Mutating a nanobody against a helix-turn-helix protein

The target was a DNA-binding helix-turn-helix protein, or possibly one domain of it: MPSDAMLAAVSVPTGGREFYTPAALAAELDMSVDALKVLRSRGGGPPFVRVGRRVVYPVVGVRIWALQHMIRGGASVGA

The starting nanobody, numbered sequentially along its chain: DVQLQESGGGSVQAGGSLTLSCTASGLTSPGNLTGWYRQAPGKERELIATITSRGLAMYKDSVQGRFIITRDNTGDNTKSTVTLQMNRLKPEDTAVYYCNTVDVITGRETWGQGTRVTVSS

All structures and binding outcomes here are model predictions, and experiments might show something different.

The first trial was T52→F in CDR2. The starting design had no dependable pose, so T52 had no contacts to assign. The mutation was predicted to reduce binding. The variant had no clear pose either, leaving the loss unexplained, and the starting design remained the parent sequence.

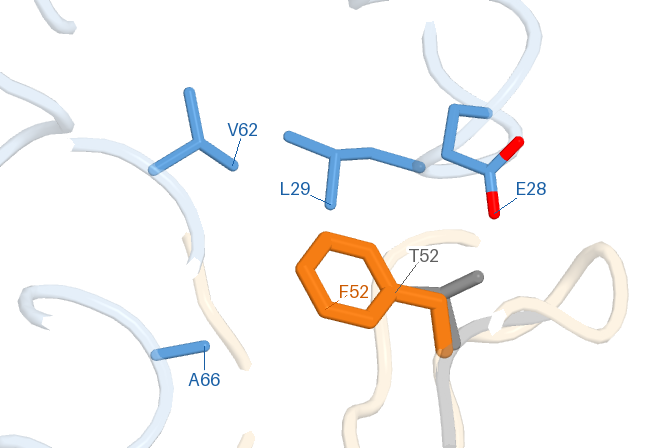
T52→F near target E28 and L29, with the old side chain gray, the new one orange and target residues blue. Each close-up shows one of several predicted models, with close polar atoms joined by dashes; the text counts only contacts that most of the models share.

Next came S53→A + D103→N, in CDR2 and CDR3, again with no known contacts beforehand. Predicted binding was judged better, and the pair became the parent sequence. A53 formed a backbone-to-backbone hydrogen bond with target E28 and rested against L29 and D30, at a helix end. N103 made no lasting contact, though removing a negative charge could still have mattered.

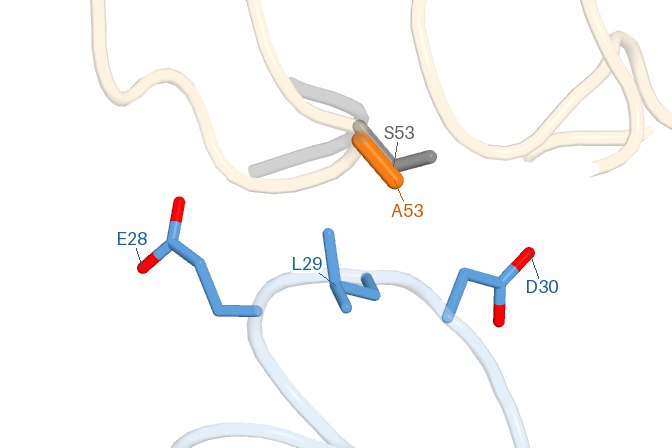
S53→A beside target E28, L29 and D30.

E109→N changed a CDR3 residue that lay against target G73. The predicted outcome was essentially no change, so the parent sequence stayed. N109 lost the contact, suggesting it had contributed little.

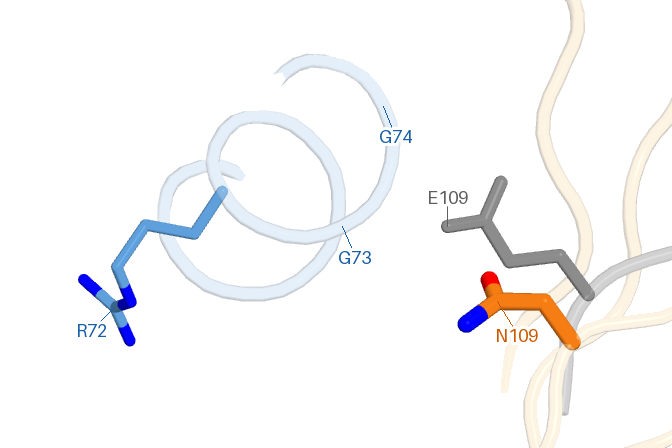
E109→N near target R72, G73 and G74.

M58→W + G107→T replaced a CDR2 methionine touching target R63 and L67 and a CDR3 glycine that grazed V77. The modelled interaction lost a great deal of strength, and the pair was dropped. No reliable pose remained. Rigid tryptophan may have fitted the target helix less well than flexible methionine, but either mutation could have been responsible.

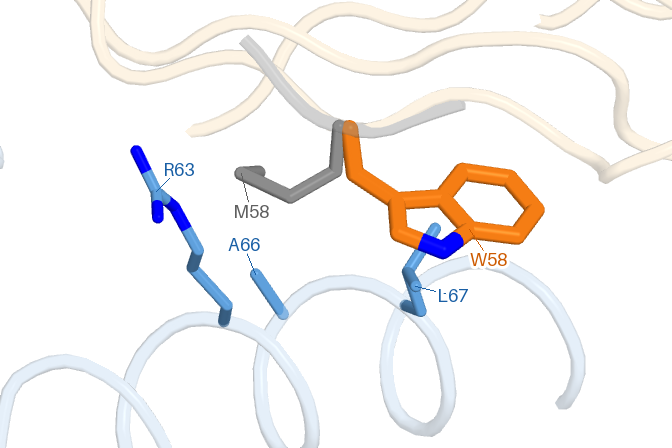
M58→W overlaid on the parent's pose, with target R63, A66 and L67.

In N32→D + L56→K, the CDR1 asparagine had hydrogen-bonded to the backbone of target L29, while L56 in CDR2 had bonded to E28 through its backbone and leaned on R63. I'd call this a heavy loser for predicted binding, and it was discarded. The pose became uncertain. Aspartate lacks asparagine's hydrogen-bond donor, and lysine might have been repelled by R63.

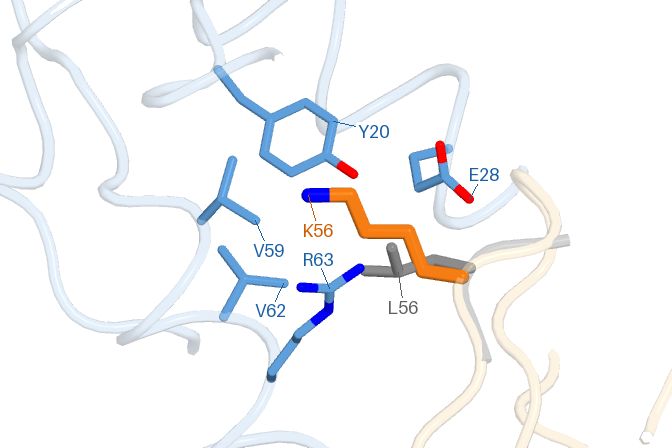
L56→K overlaid on the parent's pose, with target Y20, E28 and R63.

N32→D + T34→E altered the same link to target L29, plus a CDR1 threonine that brushed M70. The binder was expected to bind far less tightly, with no settled pose, so neither was kept. The shared N32→D was a suspect, perhaps because it put negative charge near target D30, but it was never tried alone.

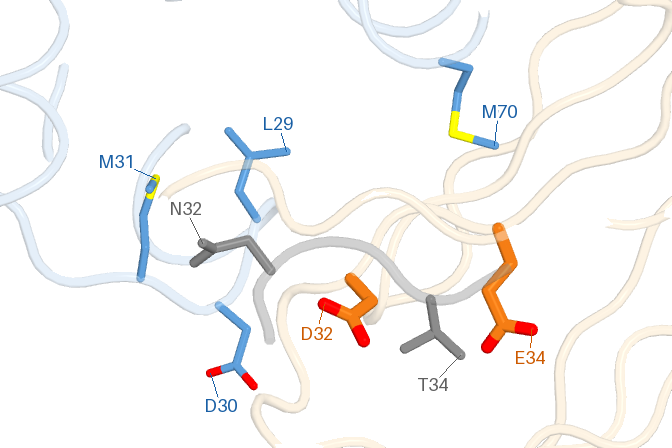
N32→D + T34→E near target L29, D30 and M70.

T50→N + L56→I changed CDR2 residues resting on target L67 and R63, with L56 also bonded to E28. The pair was predicted to reduce binding sharply and was set aside. The model could no longer place the binder. Asparagine may have been too polar for L67, or isoleucine's branch near the backbone may have disturbed the loop.

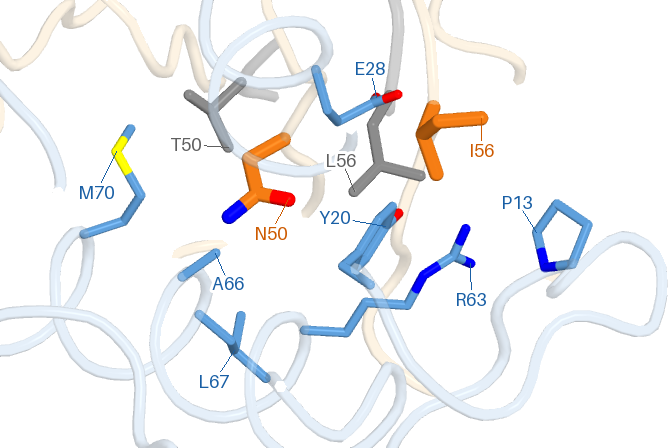
L56→I + T50→N among target E28, R63, L67 and M70.

R54→T + I105→W involved both CDR2 and CDR3. R54 had lain against target E28, their backbones hydrogen-bonded, and I105 had touched M31, A35 and L39 while its backbone bonded to R42. Predicted binding was judged much worse, and the parent sequence stood. No pose was convincing. Tryptophan may have crowded that greasy patch, and threonine gave up a positive charge beside E28.

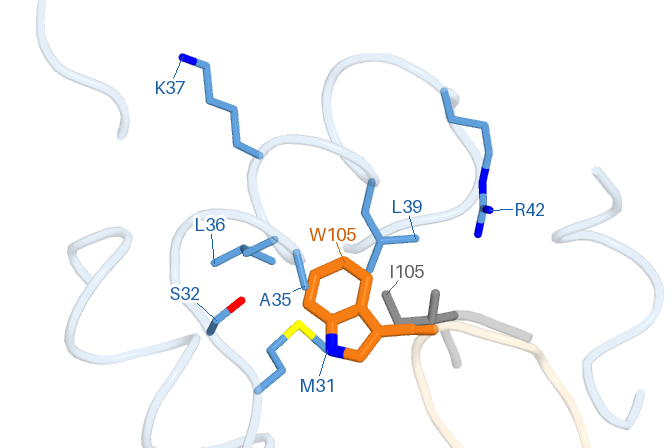
I105→W overlaid on the parent's pose, with target M31, A35, L39 and R42.

L33→I altered a CDR1 leucine nestled against target W65, A66, H69 and M70. The predicted outcome was a loss, so leucine stayed. Isoleucine touched the same residues, so the contacts did not explain it, although shape may have mattered on this largely nonpolar helix face.

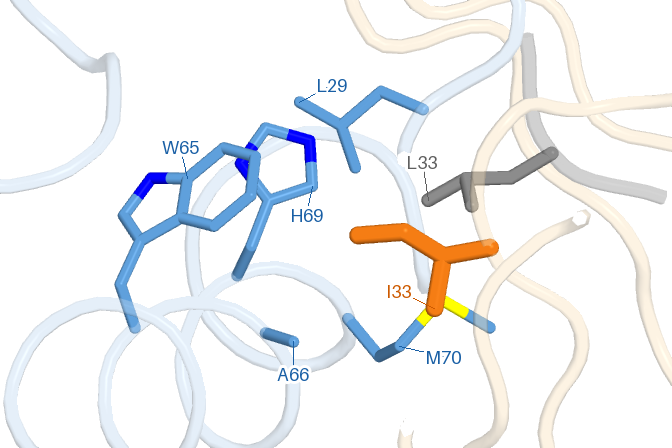
L33→I against target W65, A66, H69 and M70.

T50→W + A57→Y replaced CDR2 residues that met target L67 and skimmed R63, respectively. The modelled interaction lost strength against the parent sequence and was not carried forward. The binder had no definite placement, possibly because there was too little room for aromatic rings against the helix.

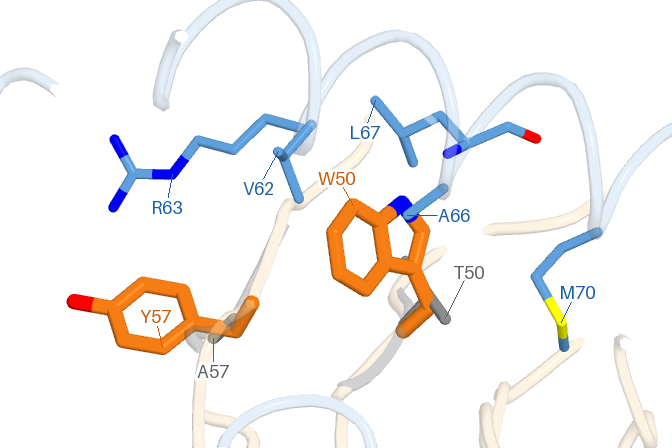
T50→W + A57→Y overlaid on the parent's pose, with target R63, L67 and M70.

I105→D changed the CDR3 residue that touched target M31, A35 and L39 and bonded to R42. I'd call it a loser for predicted binding, and it was dropped. The pose was no longer trustworthy. Despite the positive R42 nearby, a carboxylate probably suited this hydrophobic patch poorly.

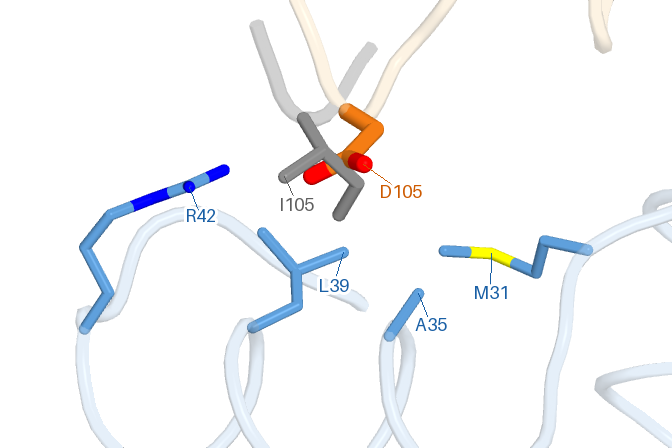
I105→D near target M31, A35, L39 and R42.

L33→F + T50→Y replaced the leucine on target W65, A66, H69 and M70 and the threonine on L67. The binder was expected to bind much less tightly, so both were discarded. No clear pose emerged. Either ring could have held the nanobody away from the helix.

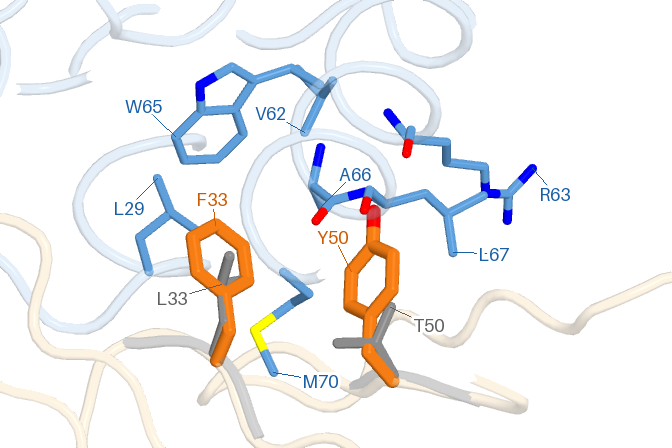
L33→F + T50→Y overlaid on the parent's pose, with target W65, A66, L67 and M70.

I105→L again changed the residue on target M31, A35, L39 and R42. It was predicted to improve binding and joined the parent sequence. Leucine kept the backbone bond to R42 and settled on V38 and L39. Elsewhere, binder V104 reached target M31, N32 rested on L29, and the A57 backbone bonded to R63. Leucine's shape seemed to seat the binder better while keeping the patch hydrophobic.

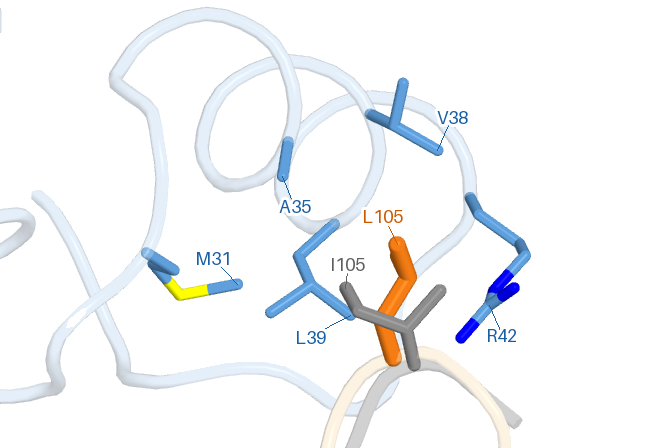
I105→L with target M31, V38, L39 and R42.

R54→K + L56→I changed CDR2 residues whose backbones bonded to target E28, with R54 also lying against E28 and L56 against R63. Predicted binding was judged far worse, and neither was kept. K54 preserved its bond and added contact with A27, but I56 merely touched E28, losing its bond and R63. Binder M58 gained target A66, while N32 and T52 slipped off L29 and A57 lost its bond to R63. The loop had apparently shifted despite the conservative chemistry.

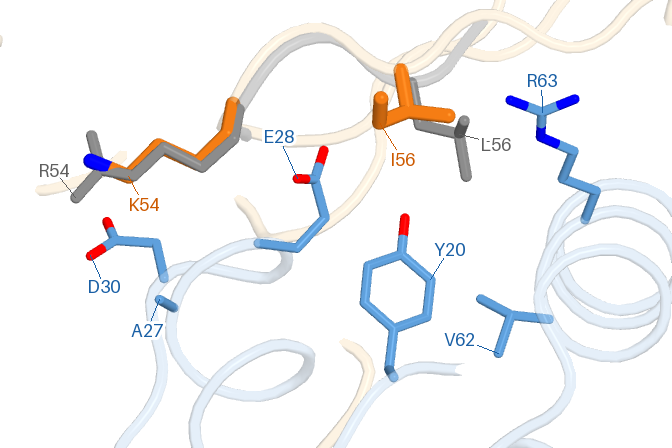
L56→I + R54→K near target A27, E28 and R63.

G107→N + E109→T changed a CDR3 glycine that now had no stable contact and the glutamate on target G73. The predicted outcome was a large improvement, and both entered the parent sequence. N107 hydrogen-bonded to target H69, while T109 made no persistent contact. Binder R54 gained target A27 and M58 gained A66, while T50 left L67 and V104 left H69. The new bond was a plausible cause, since an amide pairs readily with histidine, but neither mutation was tried alone.

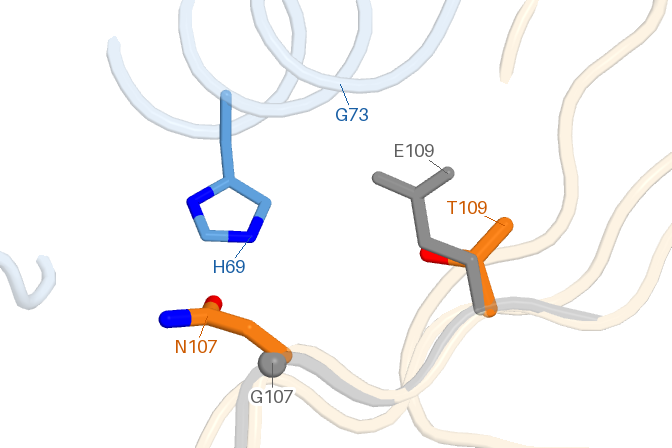
E109→T + G107→N with target H69 and G73.

A53→Q + M58→D replaced the CDR2 alanine that bonded to target E28 and touched L29 and D30, and the methionine spanning R63, A66 and L67. The modelled interaction weakened greatly, and the pair was dropped. Q53 still touched L29 and D30 but lost the backbone bond, and D58 traded its packing for a salt bridge with R63. Binder T52 also left L29, and A57 lost its bond to R63. The charge pair apparently could not make up for those losses.

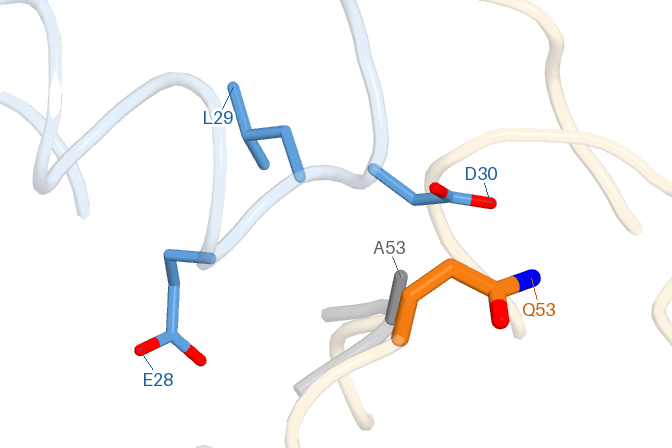
A53→Q beside target E28, L29 and D30.

The best design carried S53→A + D103→N + I105→L + G107→N + E109→T. It had a confidently modelled interface and far better predicted binding than the start: DVQLQESGGGSVQAGGSLTLSCTASGLTSPGNLTGWYRQAPGKERELIATITARGLAMYKDSVQGRFIITRDNTGDNTKSTVTLQMNRLKPEDTAVYYCNTVNVLTNRTTWGQGTRVTVSS

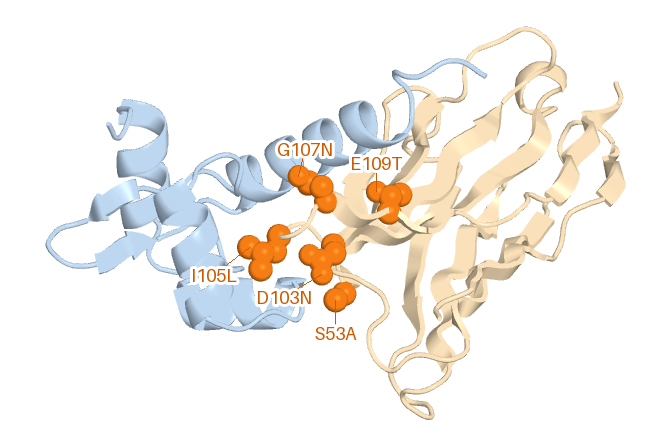
The final complex, target pale blue and binder pale orange, with side chains that differ from the start as orange spheres.

Against this target, the predictions favor moderately sized, mostly nonpolar side chains along the helix containing R63 to M70. Binder L33, T50, M58, V102 and V104 covered that face, with framework Y37, R45, L47 and W111 meeting M70, I71 and G74. They also favor an intact CDR2, with small A53 and the backbones of 53, 54 and 56 bonded to target E28, and that of A57 to R63. Leucine was preferred at binder 105, by target L39 and R42, while asparagines at 32 and 107 supplied hydrogen bonds to the L29 backbone and H69. Position 109 appeared tolerant.

The predictions argue against isoleucine at binder 33, phenylalanine at 52 and aspartate at 105. With less certainty, since these came in pairs, they also disfavor aromatic rings at 33, 50, 57, 58 and 105, acids at 32, 34 and 58, and replacing T50, R54 or L56.